Interviewer: The target is a putative bacterial tRNA (cytidine(34)-2'-O)-methyltransferase, with this sequence: MEVVLFEPEIPANAGNVARTCVATGSKLTLIEPLGFFLSNRMLKRSGLDYWDKLDYQTKPDLESYLTAQKRPVYFFSSKATKSYTEIPFSDDDIYVFGSETKGLPPYLFDNYSERFYTLFQKKAVRCLNLSNTVAIVLYESWKHRDFC

The starting design is a 72-residue minibinder: SGLKFLQLYNFQMDYREVPGGMAVIRKLERMHAANPNLSDEELIGILEEMYALLNEEDKAEARKFYREVFMQ

Modelled complex:
Amino acid sequence: MEVVLFEPEIPANAGNVARTCVATGSKLTLIEPLGFFLSNRMLKRSGLDYWDKLDYQTKPDLESYLTAQKRPVYFFSSKATKSYTEIPFSDDDIYVFGSETKGLPPYLFDNYSERFYTLFQKKAVRCLNLSNTVAIVLYESWKHRDFC
Amino acid sequence: SGLKFLQLYNFQMDYREVPGGMAVIRKLERMHAANPNLSDEELIGILEEMYALLNEEDKAEARKFYREVFMQ
């Protein structure tokens, strides 16, 4: 499994995602620009032991990165109408999440709408934290392989 | 743009426990509240204020931040 964060803005969210990626054996790709700097203090605050164990990278451009991939790609957005539980989960999947305030670029939904999924929410709670959303998707995907 | 402000704010928050660090961070917040379109010169000035408070290890990180954000 791989998590791709598009232009992540909040260092605490990226740290929590990194922890979940280590726990699930997932790769992490951060698409630049980041709203934060991967400083020694940021890494220490979020857990150096998770970042040291994590297979992570930064990439300058989302579409160039995804176009080079031969693996299934799924996007997450509140605009989508299909539940994330409908994803035909496989162990080589790429899960793409938008930035905290801007989400994903609108052209992705226009071009790849059939690859877009959402987590259903009651109207009283409009947006889950990015790191919670990633954790839910990764554990659902891992469950489909009996946590192996 | 707002990106450089966000990057600087988040970078400086990593040093909030440094003596005087929160005062510099609050100054940046007040500057942004007064003008959301802070110039590179204004942002560099506030980075220099934090830099003066840092130990040598942390100063190395701040120099790397400056190169990556402002020198491109």
């Amino acid at each position: 499994m791989e998590v791709v964060l598009f232009e992540p803005e909040i260092p605490a969210n990226a740290g929590n995602v990194a922890r979940t990626c280590v726990a699930t054996g997932s790769k992490l790709t951060l698409i630049e620009p980041l709203g934060f700097f991967l400083s020694n203090r940021m890494l220490k605050r979020s857990g150096l032991d998770y970042w040291d164990k994590l297979d992570y990278q930064t990439k300058p451009d989302l579409e160039s990165y995804l176009t080079a991939q031969k693996r299934p790609v799924y996007f997450f957005s509140s605009k989508a109408t299909k539940s994330y539980t409908e994803i035909p989960f496989s162990d080589d999947d790429i899960y793409v999440f938008g930035s905290e305030t801007k989400g994903l670029p609108p052209y992705l939904f226009d071009n790849y709408s059939e690859r877009f999924y959402t987590l259903f929410q009651k109207k009283a709670v409009r947006c889950l934290n990015l790191s919670n959303t990633v954790a839910i998707v990764l554990y659902e995907s891992w469950k489909h392989r009996d946590f192996c | 743009s707002g990106l450089k402000f966000l990057q600087l704010y988040n970078f400086q928050m990593d040093y909030r426990e440094v003596p005087g660090g929160m005062a510099v961070i609050r100054k940046l917040e007040r500057m942004h509240a007064a003008n959301p379109n802070l110039s590179d010169e204004e942002l560099i000035g506030i980075l220099e204020e934090m830099y003066a408070l840092l130990n040598e290890e942390d100063k190395a990180e701040a120099r790397k931040f400056y190169r990556e954000v402002f020198m491109q």

Where do they meet?

Designer: Binder helices 1 and 4 lie against a target loop running from P33 to S39, including the aromatic F36 and F37. The adjoining target helix presents N40, R41, M42 and R45, and target E9 and P11 complete the site. All structures and outcomes here are model predictions, untested by experiment. Each round changes the incumbent, meaning the best binder so far.

Interviewer: In the first round, do E61R and E68S leave affinity intact?

Designer: No, predicted affinity drops sharply. In the incumbent's helix 4, E61 rests against target S39 and N40 and hydrogen-bonds to the N40 backbone, while E68 touches target F37. The variant has no reliable pose. Arginine may be unwelcome near the target's arginines, and serine may be too short to reach F37.

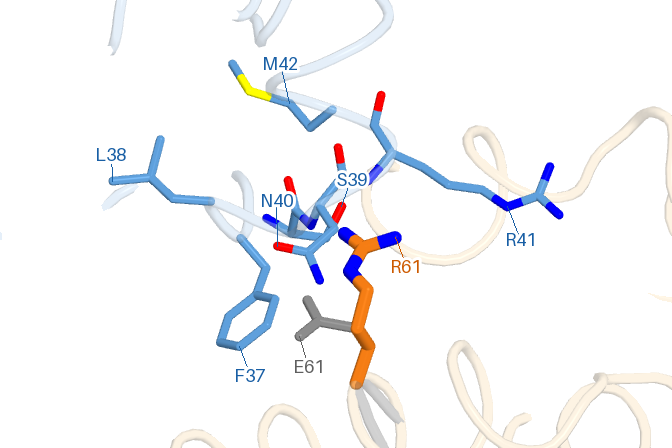
E61R near target F37 to M42, with the variant laid onto the earlier pose, the old side chain gray, the new one orange and target residues blue. The close-ups each come from a single predicted structure, whose polar contacts are dashed; the discussion ignores those that don't recur across predictions.

Interviewer: What's the verdict on E17D with K64E?

Designer: Favourable: predicted binding improves, making this the incumbent. In the loop after helix 1, E17 pairs with target R45, whereas D17 forms salt bridges with both R41 and R45. Position 64 touches target F37 either way, but the charge reversal may suit this positive site. Binder D14 and E61 also gain hydrogen bonds, to target R41 and N40 respectively.

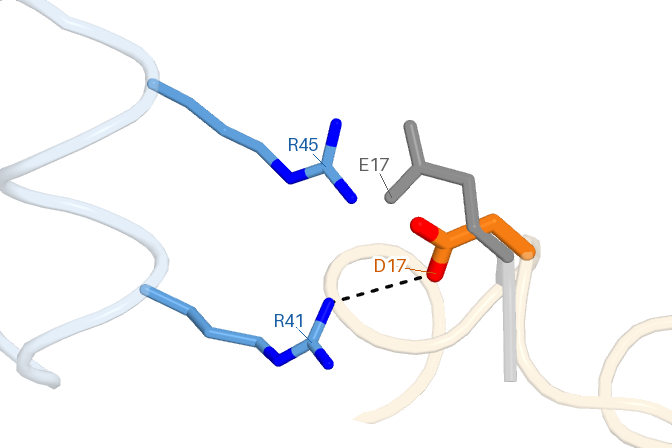
E17D with target R41 and R45.

Interviewer: Are D14N and E64R likely to hurt the interaction?

Designer: Yes, they are predicted to hurt it. In helix 1, neutral N14 still packs against target R41 and M42, but loses aspartate's salt bridge to R45 and hydrogen bonds to S39 and R45. R64 still touches target F37. Both changes make the binder more positive, plausibly a poor match for the arginines opposite.

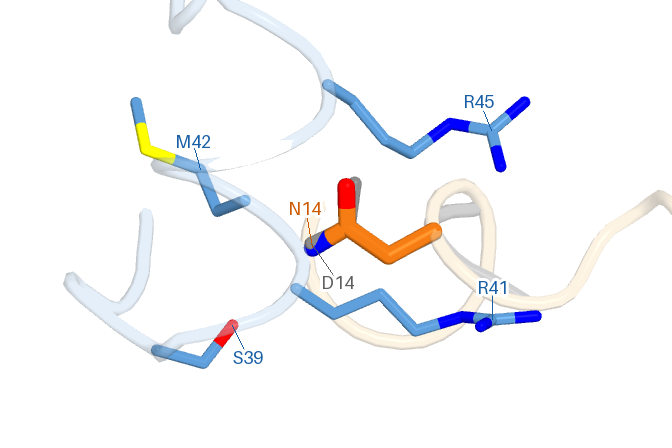
D14N with target S39, R41, M42 and R45.

Interviewer: True or false: with R67E and E68W, the binder no longer binds as well as the incumbent.

Designer: False; it is predicted to bind far better and becomes the incumbent. Where E68 touches only target F37, W68 spreads across L34, F36 and F37. Its broad ring probably buries more of this hydrophobic patch, even as E61 gives up its newly gained hydrogen bond. Position 67 has no lasting contact before or after, though its charge could contribute.

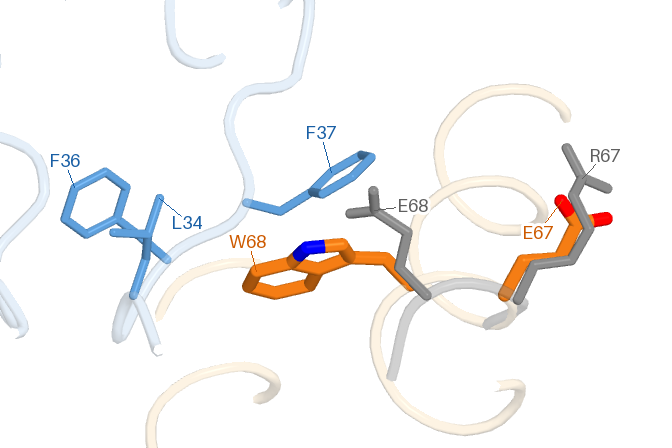
E68W and R67E with target L34, F36 and F37.

Interviewer: Do E64Q and F65L leave affinity intact?

Designer: Yes, predicted affinity is about the same, so the incumbent stays. Both helix 4 positions still pack against target F37, while binder D14 gains contact with target R45 and E61 regains that bond to N40. Apparently 64 need not be charged, nor 65 aromatic.

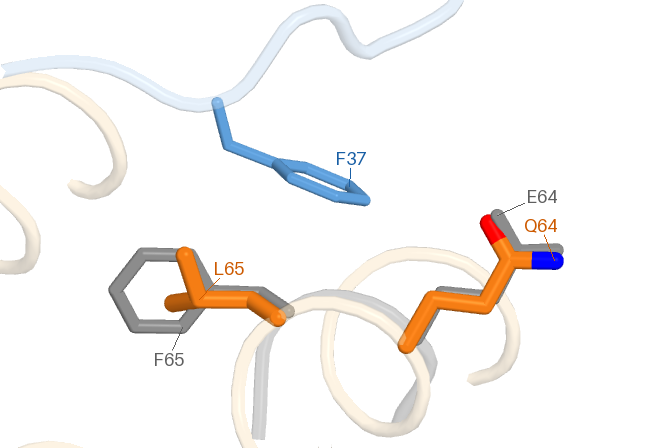
E64Q and F65L with target F37.

Interviewer: What's the verdict on D17A with D58N?

Designer: Neutral. Predicted binding is essentially unchanged, and neither change is kept. Loop residue D17 and helix 4's D58 each lose a salt bridge to target R41, and neither replacement makes steady contact. Those bridges seem dispensable, perhaps because water competes well for exposed charges.

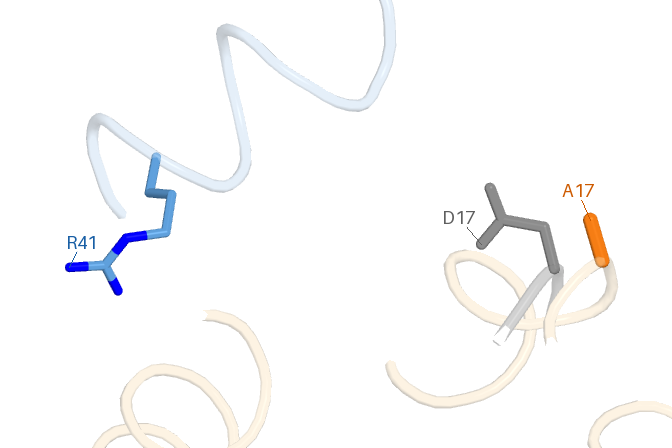
D17A with target R41.

Interviewer: Are F11Y and E61Y likely to hurt?

Designer: Yes, the modelled interaction weakens. In helix 1, F11 packs against target F37, but Y11 loses that contact, possibly because its hydroxyl fits poorly. Y61 lies against target F37 and R41, abandoning glutamate's contacts with S39 and N40, including the backbone hydrogen bond.

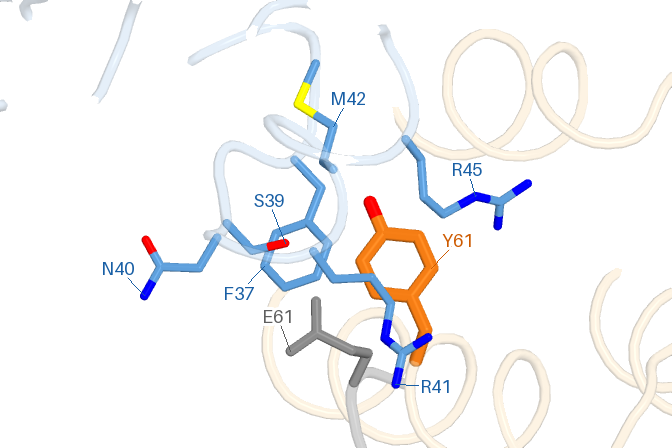
E61Y with target F37, S39, N40, R41, M42 and R45.

Interviewer: True or false: with Y15E and R16Y, the binder falls short of the incumbent.

Designer: True, it is predicted to bind far less well. At the end of helix 1, Y15 simply rests against target R41, whereas E15 adds a salt bridge to it and hydrogen bonds to S39, R41 and M42. Y16 packs against R41 and removes a like-charge encounter with target R45. But binder D14 loses its hydrogen bond to R41, and E61 trades the target's N40 backbone for S39. The new contacts may come at the cost of a shifted, poorer fit.

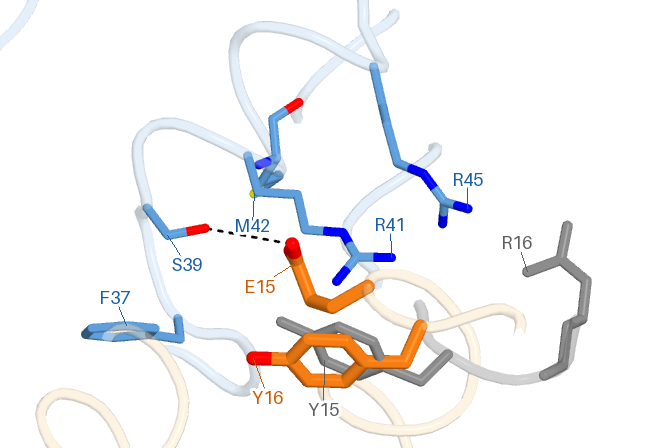
Y15E and R16Y with target F37, S39, R41, M42 and R45, the old binder laid onto the new pose.

Interviewer: Does Y15E with E64Y leave affinity intact?

Designer: No, predicted affinity falls steeply. The changes replace the tyrosine against target R41 and the glutamate against target F37, and no dependable pose emerges to explain the loss. Y15E is common to this round and the previous one, hinting that the ring matters.

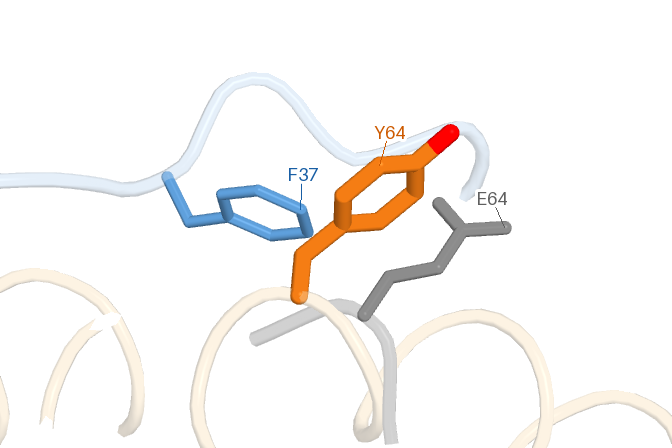
E64Y near target F37, with the variant laid onto the earlier pose.

Interviewer: What's the verdict on L6Y with F11V?

Designer: Unfavourable, with much weaker predicted binding and no trustworthy pose. In the incumbent's helix 1, L6 fits against target E9 and G35, and F11 against F37. Tyrosine might crowd the first spot, while valine might underfill the second.

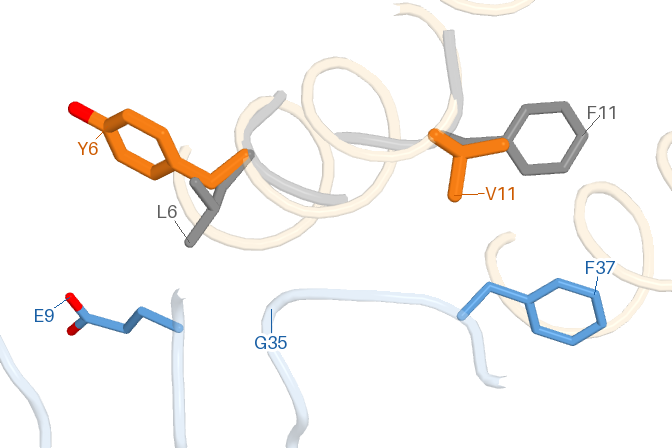
L6Y and F11V near target E9, G35 and F37, with the variant laid onto the earlier pose.

Interviewer: Are E64Y and F65I likely to hurt?

Designer: Yes, they are expected to hurt badly. Both new residues still touch target F37, and binder E61 gains a hydrogen bond to target S39, but binder F11 loses contact with F37. Isoleucine branches close to the backbone, which might disturb the packing around that ring.

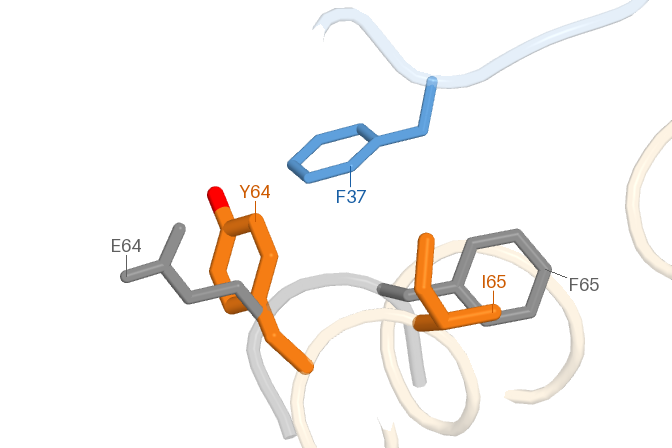
F65I and E64Y with target F37.

Interviewer: True or false: with D14E and F65I, the binder no longer matches the incumbent.

Designer: True, its predicted binding is weaker. E14 keeps the salt bridge to target R45 and adds a hydrogen bond to it from its own backbone, though it stops packing against R41. I65 touches target F37, but binder F11 again loses that contact, which casts suspicion on the isoleucine.

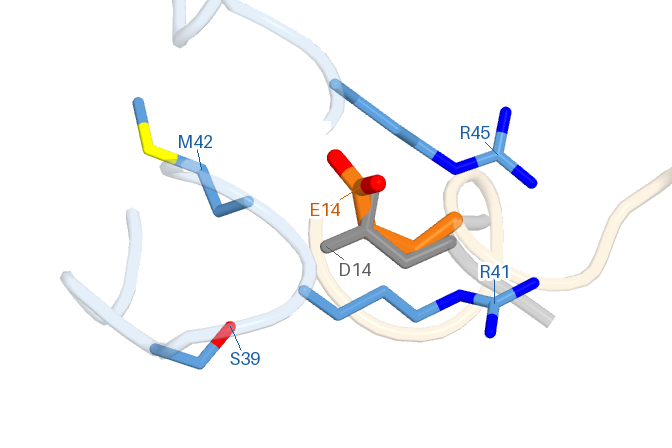
D14E with target S39, R41, M42 and R45.

Interviewer: Do F11H and E61D leave affinity intact?

Designer: No, computed affinity drops. The more polar H11 does not hold phenylalanine's contact with target F37. D61 hydrogen-bonds to target S39 and touches R41, but loses the bond to the N40 backbone. Glutamate's length may therefore matter as well as its charge.

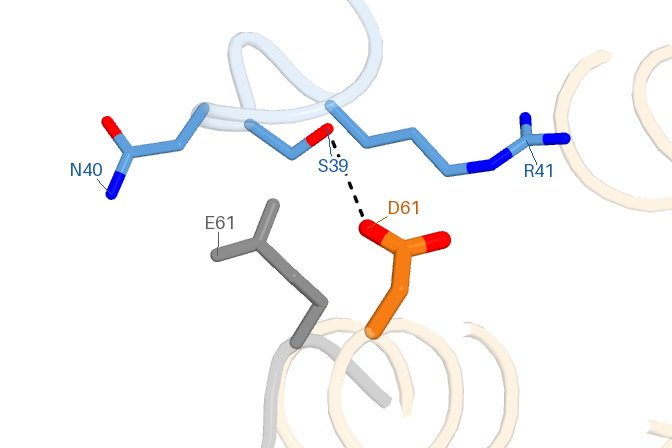
E61D with target S39, N40 and R41.

Interviewer: What's the verdict on Y15E with D58F?

Designer: Unfavourable, with weaker predicted binding. E15 makes no steady contact, and F58 replaces a salt bridge to target R41 with packing. Binder E61 turns to target S39 and R41, forming a salt bridge but losing the N40 backbone, and D14 loses its hydrogen bond to R41. Since D58's bridge seemed dispensable earlier, Y15E is the likelier cause.

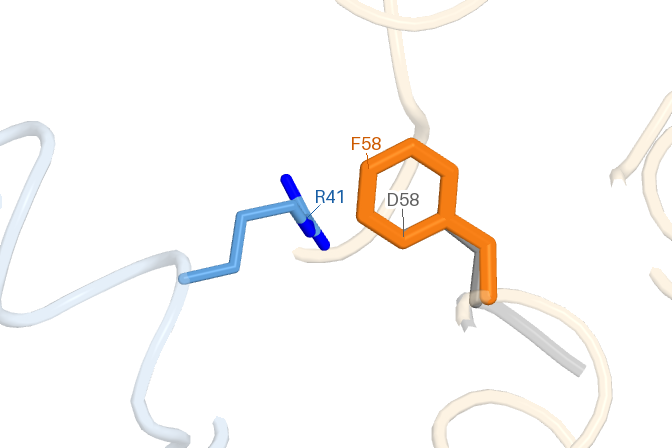
D58F with target R41.

Interviewer: Are F11Y and E61R likely to hurt?

Designer: Yes, the predicted damage is large, and no convincing pose remains. The changes disturb both F11's packing against target F37 and E61's bond to the target N40 backbone. F11Y costs less when paired with E61Y, which suggests arginine is particularly ill-suited to 61.

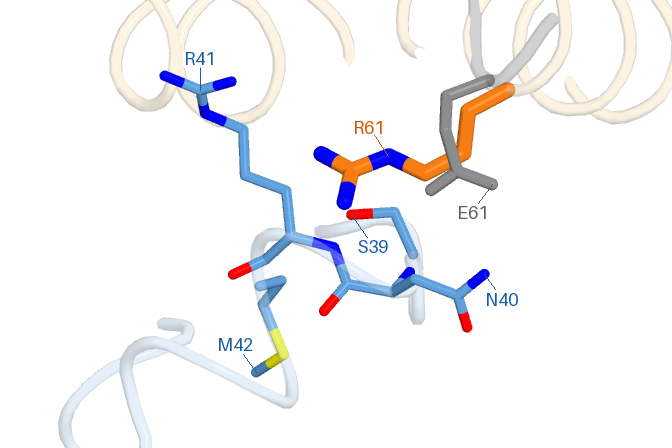
E61R near target S39, N40, R41 and M42, with the variant laid onto the earlier pose.

Interviewer: True or false: with F65V and W68L, the binder binds less well than the incumbent.

Designer: True, it is predicted to bind less well. Both smaller residues touch target F37, but L68 misses tryptophan's contacts with L34 and F36. Binder Q7 and V69 come against F37 while F11 and E64 leave it, and E61 loses its bond to the target N40 backbone. Hydrophobicity alone seems insufficient without the right size and shape.

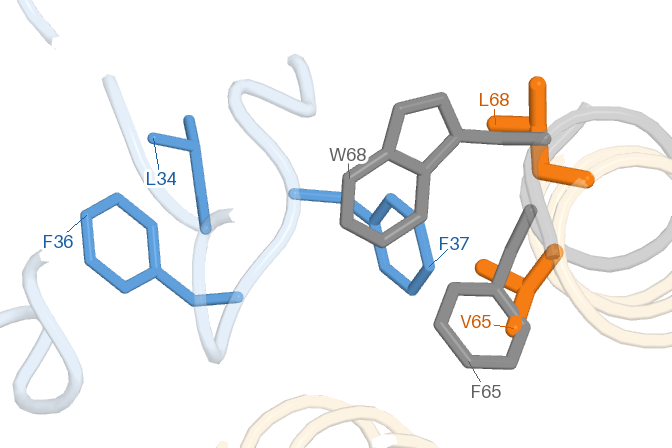
W68L and F65V with target L34, F36 and F37.

Interviewer: Do D14E and A23E leave affinity intact?

Designer: They do more: predicted affinity increases, giving a new incumbent. The longer E14 keeps aspartate's contacts with target R41 and R45, adds packing against M42, and hydrogen-bonds through its own backbone to R45. Position 23, in helix 2, makes no lasting contact either way, though added negative charge might help. The credit cannot be divided, but the result points further to F65I as the problem in the earlier D14E pairing.

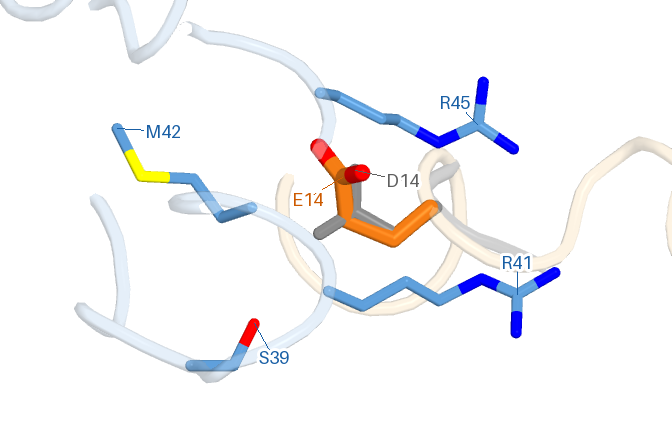
D14E with target S39, R41, M42 and R45.

Interviewer: Which design is best overall?

Designer: That one, carrying D14E, E17D, A23E, K64E, R67E and E68W. It is predicted to bind far better than the start, with a confidently modelled interface. Its sequence is: SGLKFLQLYNFQMEYRDVPGGMEVIRKLERMHAANPNLSDEELIGILEEMYALLNEEDKAEAREFYEWVFMQ

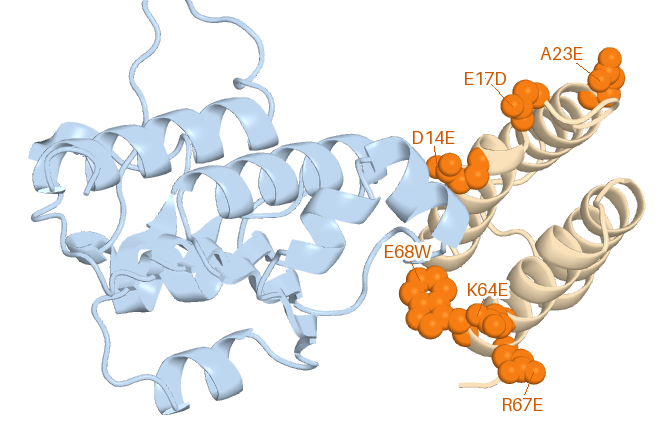
The final complex, with the target pale blue, the binder pale orange and side chains that differ from the start as orange spheres.

Interviewer: What does this target want from a binder?

Designer: Changes come in pairs, so preferences at single positions are inferred. The predictions favour hydrophobic packing around target F37: phenylalanine at binder position 11, phenylalanine or leucine at 65, and tryptophan at 68 to reach target L34 and F36 too. Binder L3, L6, Q7 and N10 line the target's loops throughout, with Q7 and N10 hydrogen-bonding to their backbone, though only L6 is ever varied.

On the polar side, they favour an acid at 14 for target R45, tyrosine at 15 against target R41, and glutamate at 61 for the target N40 backbone. Glutamate or glutamine serves at 64, and the salt bridges from 17 and 58 look optional.

They disfavour arginine at 61 or 64, tyrosine at 64, glutamate at 15, isoleucine or valine at 65, and every replacement tried for F11. New polar contacts do not seem to pay when they displace the existing fit.